# Reading a minibinder interface on a bacterial methyltransferase

The surface covered by the binder centred on one helix of the target, a bacterial methylated-DNA–[protein]-cysteine S-methyltransferase, and spread onto neighbouring loops. It mixed small, hydrophobic residues with aromatic and charged ones. All structures and binding effects here, however plausible, were computed rather than measured.

Target sequence: MEVRYALGECSLGTVLVAASEKGICAISVGSDPEQLLHEFQDRFATAILTPGGKDFDAWVAHVVGFVESPGIGLSLPLDIRGTAFQQRVWQALTEIPLGTTISYTELAERIGSPKAVRAVASACATNTIALAIPCHRVVRSDGSLSGYRWGVERKRMLLEREVNAPTPLPG

Starting binder, 64 residues: RSPGEISHSDVTDAEVDAIARGALRRHGPDGALRLFRRKARENEGSARSFYRRVLRAIERIIAQ

This is the structural model for those sequences.
């Protein structure tokens, strides 16, 4: 598997964008670019990792635009890789409307596995594509944020941004 | 659609506006202007045109 990658800047910090020949396979955010890159290399240790050229910076621009205004969407293809269970969870995540949240219990019910709440939370935590698979929209039943792979404060910022987002016209 | 088929000219006006507002949130007016003036100087072709689009958006937002 060959993966191109690059770093960019957004209001949440540094963003790492990675894509295979099929599409975006990773989006990560953090404050330390060296740590982001190290964690990416560890997760994709069996892949051939190539720094993106200047043409790949266009992919980063699309992702940064999406991070800054999620309502505009992300038109780039995704390369989603996971177990059948993970893909069921992640598909259900993509159906949560912008500016809304559901509980882990409700997510487990939606995928037909109401007793699998801990496994659902684990699948959310293994998400490799920030924002485009919107695991930040899942909270505890009491409304507390619990955790987020890229930091609970970023989860709070994303949820606030989505509640206040203007409704763009299509096209 | 393969990764090699995407260019800076494909970035929409809505995305440019979002990027400009994000830069203003992170760096403030002076920081955002300095950053994108530098990016425009350091690039050419469609990338340079893109950074100029973002710069113009930053200037427009500041003028509001």
């Amino acid at each position: 598997m060959e993966v191109r990658y690059a770093l960019g800047e957004c209001s949440l910090g540094t963003v790492l964008v990675a894509a295979s020949e099929k599409g975006i396979c990773a989006i990560s955010v953090g404050s330390d670019p060296e740590q982001l890159l190290h964690e990416f290399q560890d997760r994709f240790a069996t892949a051939i990792l190539t720094p993106g050229g200047k043409d790949f910076d266009a992919w980063v621009a699309h992702v940064v635009g999406f991070v800054e205004s999620p309502g505009i969407g992300l038109s780039l293809p995704l390369d989603i890789r996971g177990t059948a269970f993970q893909q069921r969870v992640w598909q259900a995540l993509t159906e949560i409307p912008l500016g809304t949240t559901i509980s882990y219990t409700e997510l487990a019910e939606r995928i037909g596995s109401p007793k699998a709440v801990r496994a659902v939370a684990s699948a959310c935590a293994t998400n490799t594509i920030a924002l485009a698979i919107p695991c930040h929209r899942v909270v505890r039943s009491d409304g507390s944020l619990s955790g987020y792979r890229w930091g609970v404060e970023r989860k709070r910022m994303l949820l606030e941004r989505e509640v206040n987002a203007p409704t763009p016209l299509p096209g | 659609r393969s990764p090699g088929e995407i260019s800076h000219s494909d970035v929409t006006d809505a995305e440019v506006d979002a990027i400009a507002r994000g830069a203003l949130r992170r760096h403030g007016p002076d920081g955002a202007l300095r950053l994108f003036r530098r990016k425009a100087r350091e690039n050419e072709g469609s990338a340079r045109s893109f950074y100029r689009r973002v710069l113009r958006a930053i200037e427009r937002i500041i003028a509001q």

The binder's N-terminal loop lay along target Asp57, Ala58, Trp59 and His62. Its first helix crossed target Ala61, Val64, Gly65 and Glu68 and reached the loop around target Ser11. Each mutant carried several substitutions in the binder and was compared with the incumbent, the best design up to that point.

## 1. Ser2Val and Ser7Tyr

This pair was predicted to weaken binding. Both loop serines had only grazed the target. Val2 found no lasting partner, and although Tyr7 settled against target Trp59, the binder shifted: Pro3 lost its packing and backbone hydrogen bond to that tryptophan, and Ile6 left target Leu76. The new aromatic contact apparently cost more than it brought.

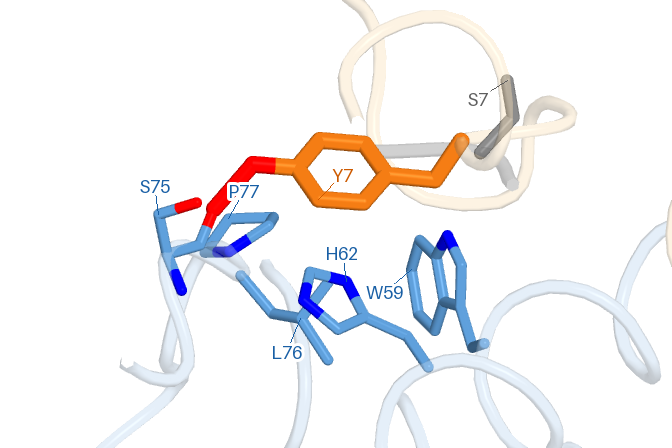
Ser7Tyr near target Trp59, His62 and Leu76, with the old side chain gray, the new one orange and target residues blue. Dashes in these pictures mark polar contacts in a single prediction; the discussion ignores those that don't recur across predictions.

## 2. Arg1Glu and Arg25Glu

A large predicted loss followed these charge reversals. Arg25, in the first helix, had bound target Glu68 through a salt bridge and a backbone hydrogen bond. Glu25, plausibly repelled, only brushed target Asn164, while Glu1 gave up a faint contact with target Pro77. The binder moved, bringing Ala18 to target Ser69 and Pro168 but pulling Pro3 off target Trp59.

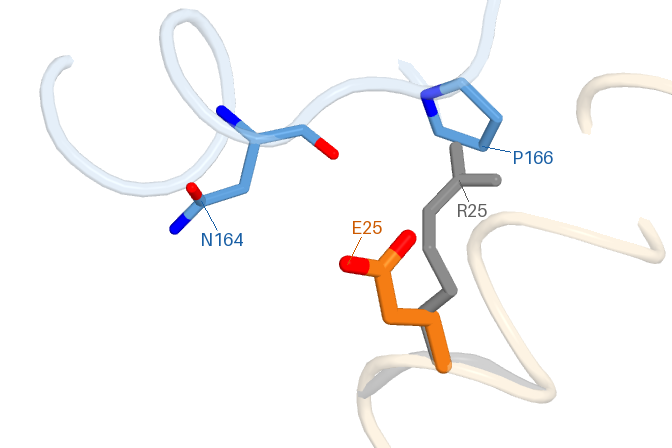
Arg25Glu with target Asn164 and Pro166.

## 3. Asp10Thr and Ala18Arg

Together these were predicted to diminish binding sharply. Ala18 had sat against target Gly65 and Glu68, whereas Asp10 hardly reached target His62. Glycine lets a facing helix approach closely, so arginine may have been too bulky, but the mutant could not be placed reliably enough to tell.

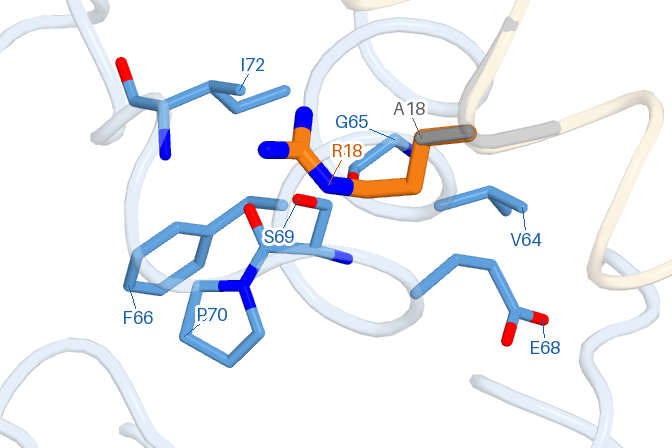
Ala18Arg beside target Gly65, Glu68 and Ser69.

## 4. Arg26Lys and Glu42Asp

This mutant was predicted to strengthen binding and became the incumbent. Arg26, in the first helix, had rested on target Ser11 and Gly13. Lys26 kept the Ser11 contact, formed a salt bridge with target Glu9 and hydrogen-bonded to the backbone of target Cys10 and Gly13. Lysine's compact charged tip seemed to suit this loop. Position 42 skimmed target Lys54 before and after, though its contribution was not isolated.

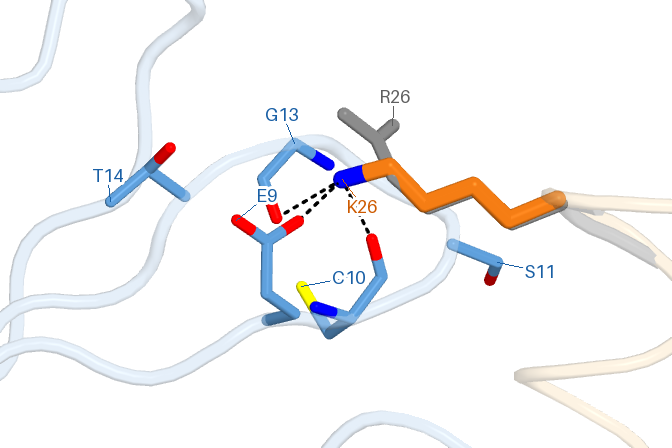
Arg26Lys with target Glu9, Cys10, Ser11 and Gly13.

## 5. Glu5Lys, Ile19Thr and Lys26Met

The three were expected to hurt badly, and no dependable binding arrangement emerged. Glu5 had lacked a stable partner, but Ile19 had covered target Ala61, Val64 and Gly65, a nonpolar patch less suited to the smaller, polar threonine. Methionine also lacked the amino group behind Lys26's polar bonds.

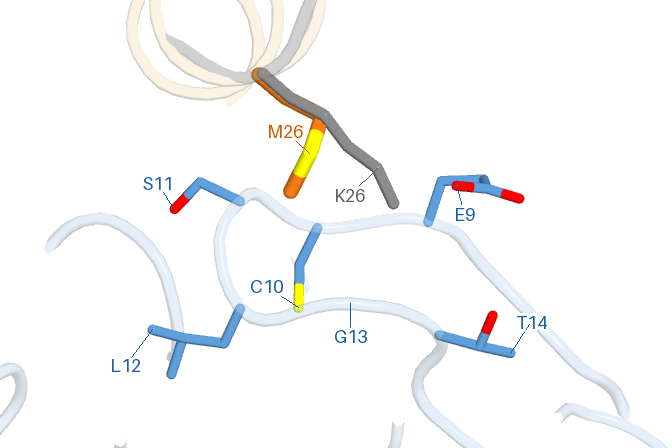
Lys26Met beside target Glu9, Cys10, Ser11 and Gly13.

## 6. Glu15Asp, Lys26Ala and Phe50Trp

The predicted loss was large, and the binder's position became uncertain. Glu15, in the first helix, had hydrogen-bonded to target His62 and lain against it and target Ile72; aspartate might have fallen short. Alanine removed the charged tip at 26, and tryptophan enlarged the third-helix ring resting on target Ala61. Any of these could have contributed.

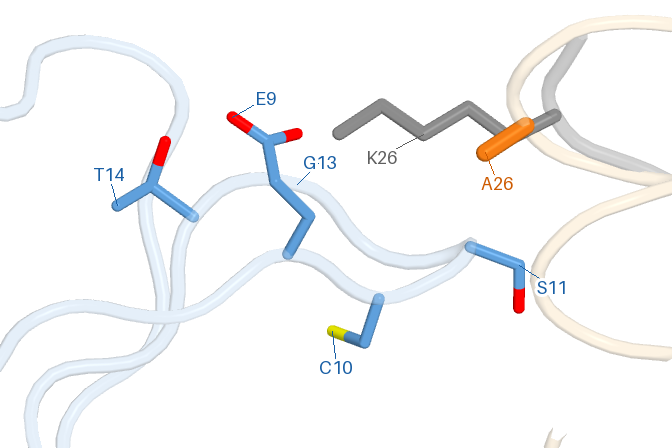
Lys26Ala near target Glu9, Cys10 and Gly13.

## 7. Asp10Ser and Phe50His

This combination was predicted to be very harmful. Asp10 had made only a glancing contact with target His62, while Phe50 had covered target Ala61. Histidine, smaller and more polar, was perhaps a poorer cover for a methyl group, though the model offered no trustworthy complex to check.

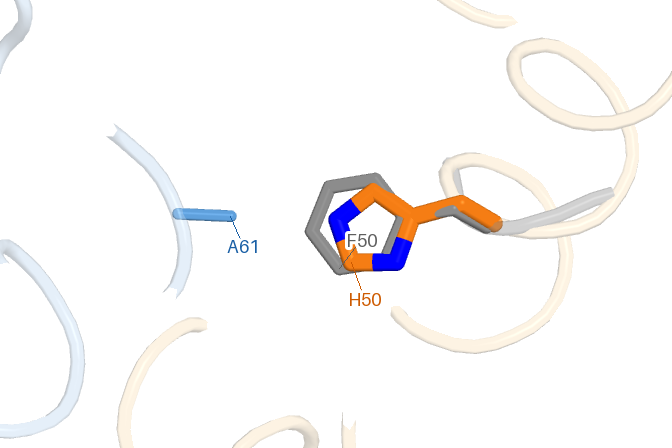
Phe50His with target Ala61.

## 8. His8Phe, Asp17Glu and Ser46Asp

These substitutions were predicted to boost binding, and all three were carried forward. Phe8 lay on target Asp57 and Ala58 as histidine had, possibly burying the alanine more favourably. Positions 17 and 46 had no persistent target contacts before or after, and binder Asn43 lost its hydrogen bond to target Lys54. The contacts alone did not explain the gain.

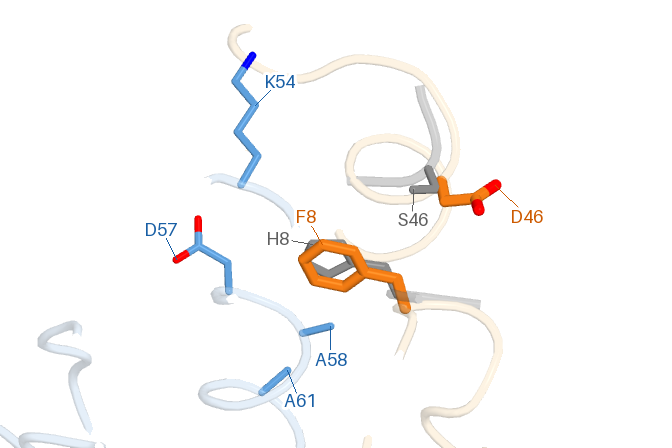
His8Phe and Ser46Asp with target Lys54, Asp57, Ala58 and Ala61.

## 9. Phe8Asp and Asn43Ile

Here the substitutions were predicted to weaken binding greatly. Asp8 left target Asp57 and scarcely met target Ala58, consistent with losing a broad ring and bringing two acids together. Binder Val11 also came away from target His62, and Ile43 lost asparagine's slight touch on target Lys54.

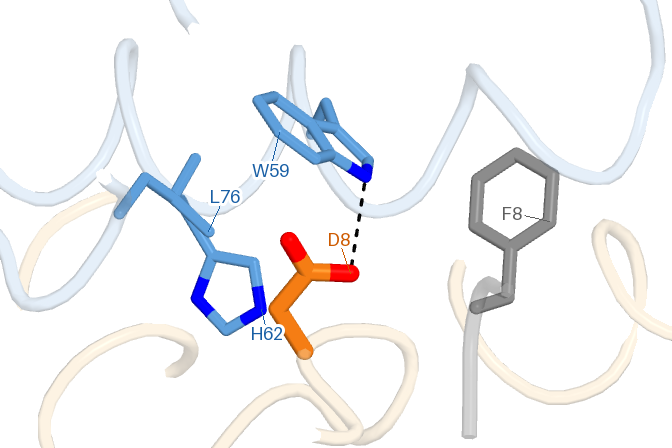
Phe8Asp with target Trp59, His62 and Leu76.

## 10. Asp10Asn and Arg25Ile

The pair brought a steep predicted loss, with no convincing placement on the target. The change at 10 removed a charge at a marginal contact. Isoleucine at 25 could reproduce neither of arginine's bonds to target Glu68, which probably mattered more than relieving the like-charge encounter with target Arg161.

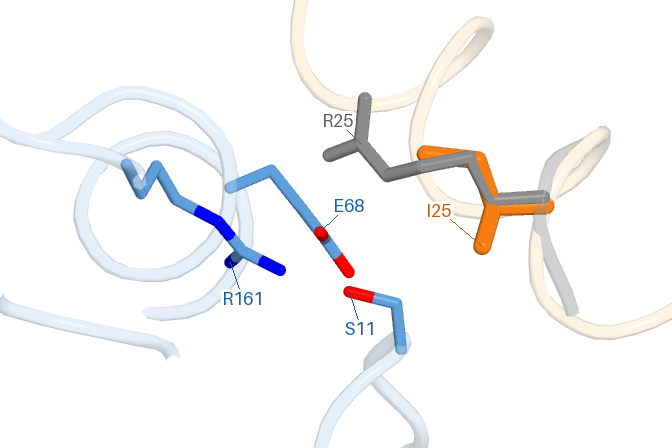
Arg25Ile near target Ser11, Glu68 and Arg161.

## 11. Asp42Glu and Ser49Arg

These were predicted to be harmless but no real help, so the incumbent stayed. The positions, in the second and third helices, made no sustained target contact in either design, which probably explained why even an added charge was tolerated.

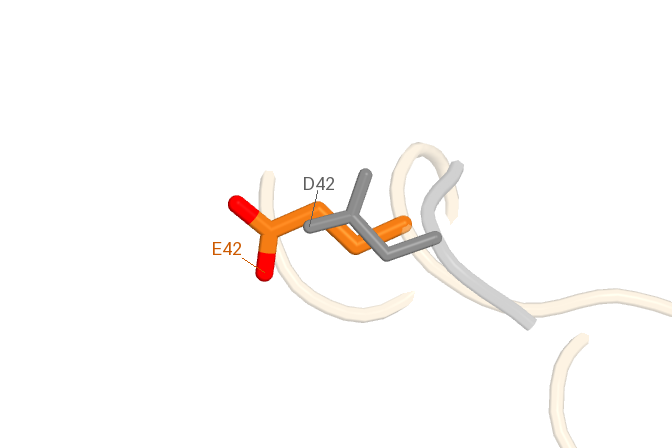
Asp42Glu, with no target residue close enough to draw.

## 12. Val11Leu, Gly22Lys and His27Lys

This mutant was predicted to diminish binding severely, and its docking was unresolved. Val11 had leaned on target His62, Gly22 had just reached target Ser11 and Glu68, and the incumbent's His27 had hydrogen-bonded to target Glu9. Larger side chains at 11 and 22 may have crowded the interface, and lysine might not have matched histidine's bonding geometry.

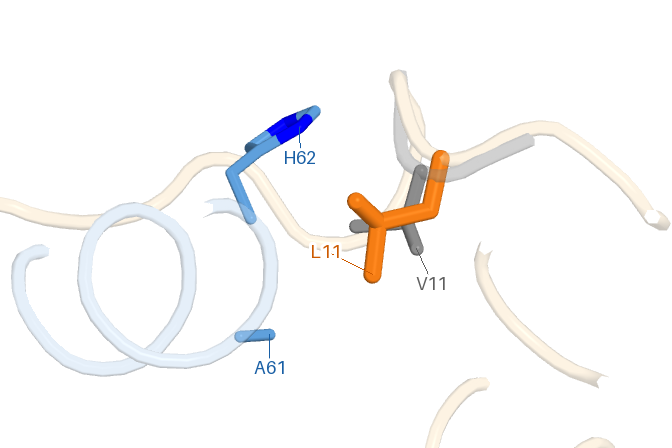
Val11Leu beside target Ala61 and His62.

## 13. Ala18Val and Phe50Trp

Both substitutions added bulk, and together they were expected to hurt considerably. No reliable complex formed in the model. Ala18 had faced target Gly65 and Glu68, and Phe50 target Ala61, so either enlargement could have held the binder off the target helix. Valine also favours helices less than alanine does.

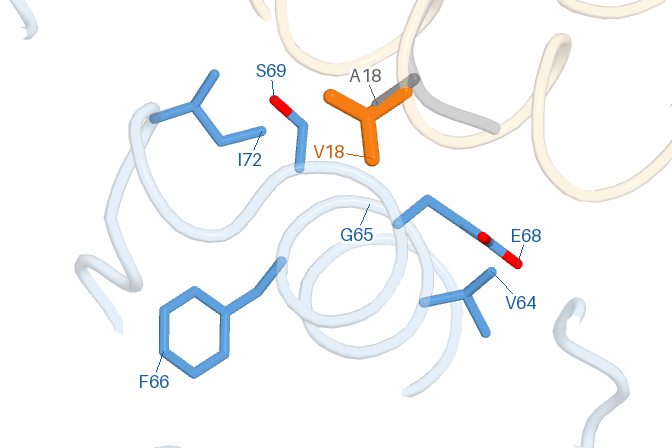
Ala18Val near target Val64, Gly65 and Glu68.

## 14. Ala18Leu, Lys26Gly and Asp42Pro

A major predicted loss resulted, and the binding mode was unclear. Leucine added volume opposite target Gly65. Glycine removed Lys26's contact with target Ser11 and its hydrogen bond to the backbone of target Cys10. Position 42 lay off the interface, but proline might have disturbed the second helix.

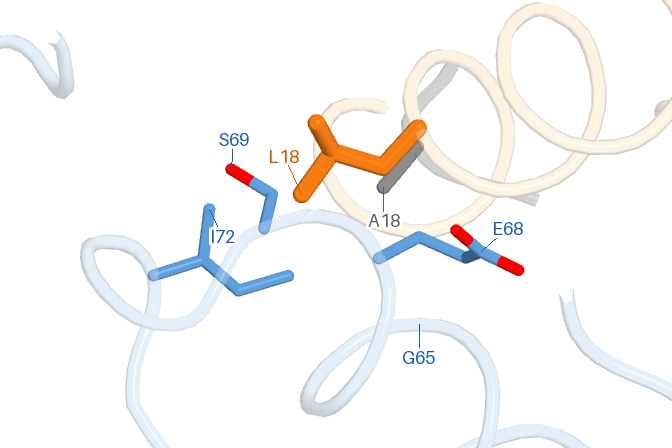
Ala18Leu beside target Gly65, Glu68, Ser69 and Ile72.

## 15. Lys26Gly and Phe50Ile

These were predicted to be strongly harmful. The binder adopted a different orientation, in which Ile50 still met target Ala61 but Gly26 held nothing in place of lysine's contacts with target Cys10 and Ser11. A hydrophobic contact at 50 was evidently insufficient to preserve the arrangement.

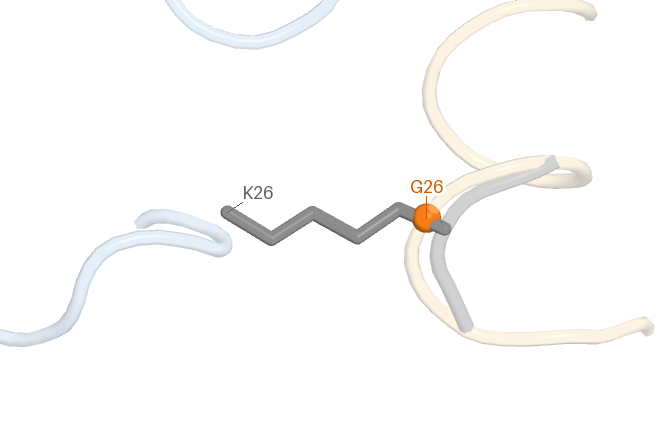
Lys26Gly, with no target residue within drawing range.

## 16. Ile6Gln, Arg25Lys and Lys26Ile

The trio was predicted to weaken binding drastically, leaving no credible placement. Glutamine put a polar group where Ile6 had nestled against target Trp59 and Leu76. Lys25 retained the charge facing target Glu68 but not arginine's reach, and the side chain of Ile26 could not hydrogen-bond. Their separate effects remained unknown.

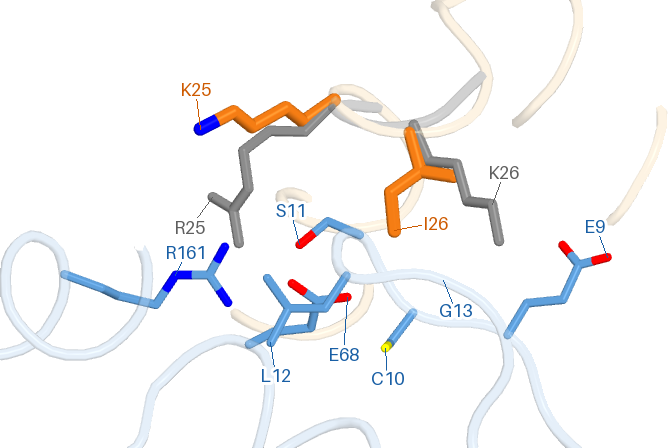
Lys26Ile and Arg25Lys with target Glu9, Cys10, Ser11, Glu68 and Arg161.

## 17. Asp10Ser and Phe36Tyr

A predicted gain made this mutant the incumbent. Ser10 formed a hydrogen bond to target His62, which aspartate had only grazed. Position 36, in the second helix, stayed off the interface, so the small hydroxyl at 10 was the likelier, though unproven, cause. Asp10Ser had also appeared in mutant 7, on an earlier background, which cast further suspicion on Phe50His there.

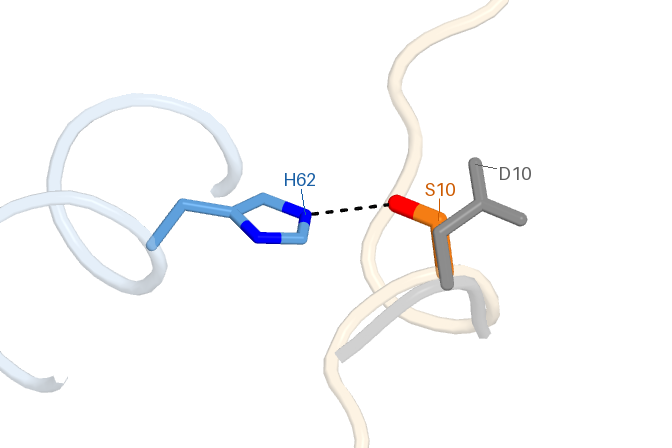
Ser10 replacing Asp10 beside target His62.

## 18. Ser10His, Val11Leu and Tyr51Lys

This set was expected to hurt substantially, and the model could not settle on a complex. Ser10 and Val11 had both engaged target His62, and enlarging them together may have crowded its ring. Tyr51 had only a light contact with target Asp57; offering that acid a lysine did not rescue the mutant.

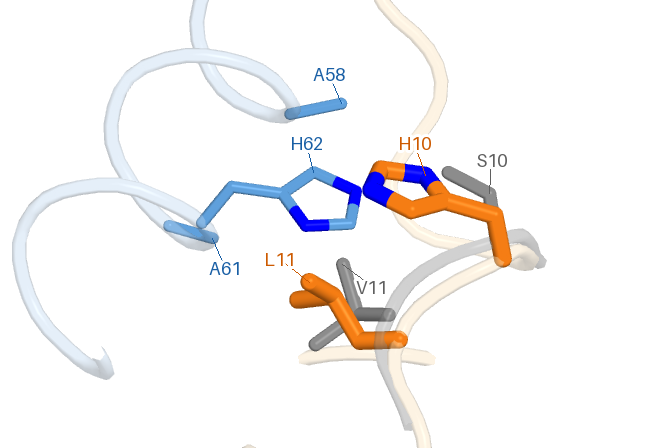
Ser10His and Val11Leu near target Ala58, Ala61 and His62.

## 19. Phe8Ser and Glu15Thr

Shortening these side chains was predicted to diminish binding heavily, with the binder's location left in doubt. Serine could hardly replace Phe8's coverage of target Asp57 and Ala58, and threonine probably lacked Glu15's reach to target His62 and Ile72.

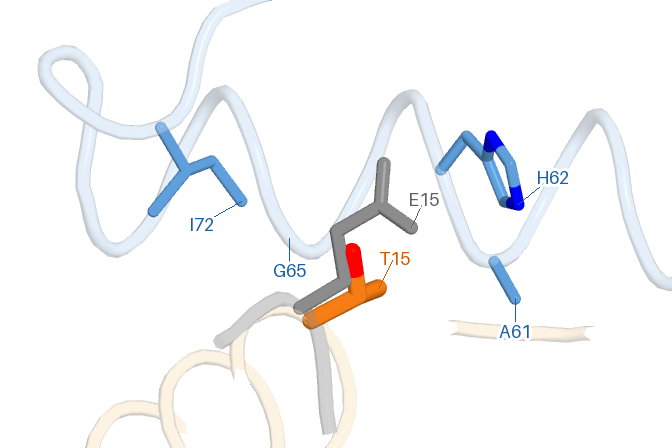
Glu15Thr with target Ala61, His62, Gly65 and Ile72.

## What this target wanted

Mutant 17 was the best design overall, with a confidently modelled interface and far better predicted binding than the start. It carried His8Phe, Asp10Ser, Asp17Glu, Arg26Lys, Phe36Tyr, Glu42Asp and Ser46Asp.

Final binder: RSPGEISFSSVTDAEVEAIARGALRKHGPDGALRLYRRKARDNEGDARSFYRRVLRAIERIIAQ

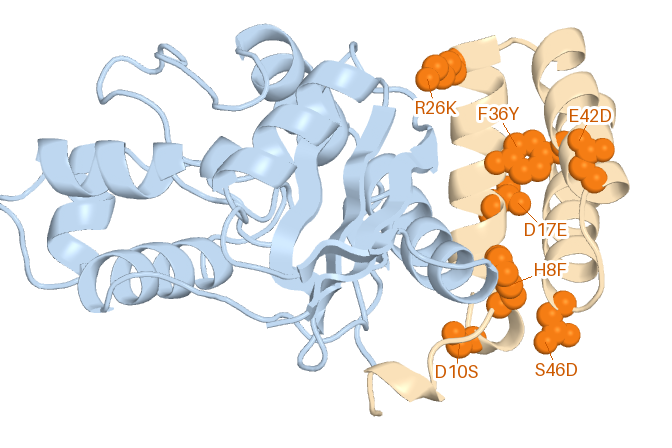
The final complex, with the target pale blue, the binder pale orange and side chains differing from the start as orange spheres.

Because substitutions always came in groups, preferences at single positions remained inferences. The predictions favoured nonpolar coverage of the target helix and its surroundings: binder Pro3 and Ile6 at target Trp59, Phe8 over target Asp57 and Ala58, Ile19 on target Ala61, Val64 and Gly65, and Phe50 on target Ala61. Opposite target Gly65, binder position 18 fared best as a small alanine.

Around target His62, the predictions favoured a small hydroxyl at binder position 10, a compact valine at 11 and a long glutamate at 15. Farther along, they favoured binder Arg25 for target Glu68, Lys26 for the backbone of target Cys10 and Gly13, and His27 for target Glu9. They argued against extra bulk at binder positions 11 and 18, acids at 8 or 25, small or polar replacements for the hydrophobic contacts, and losing the positive charge at 25 or 26.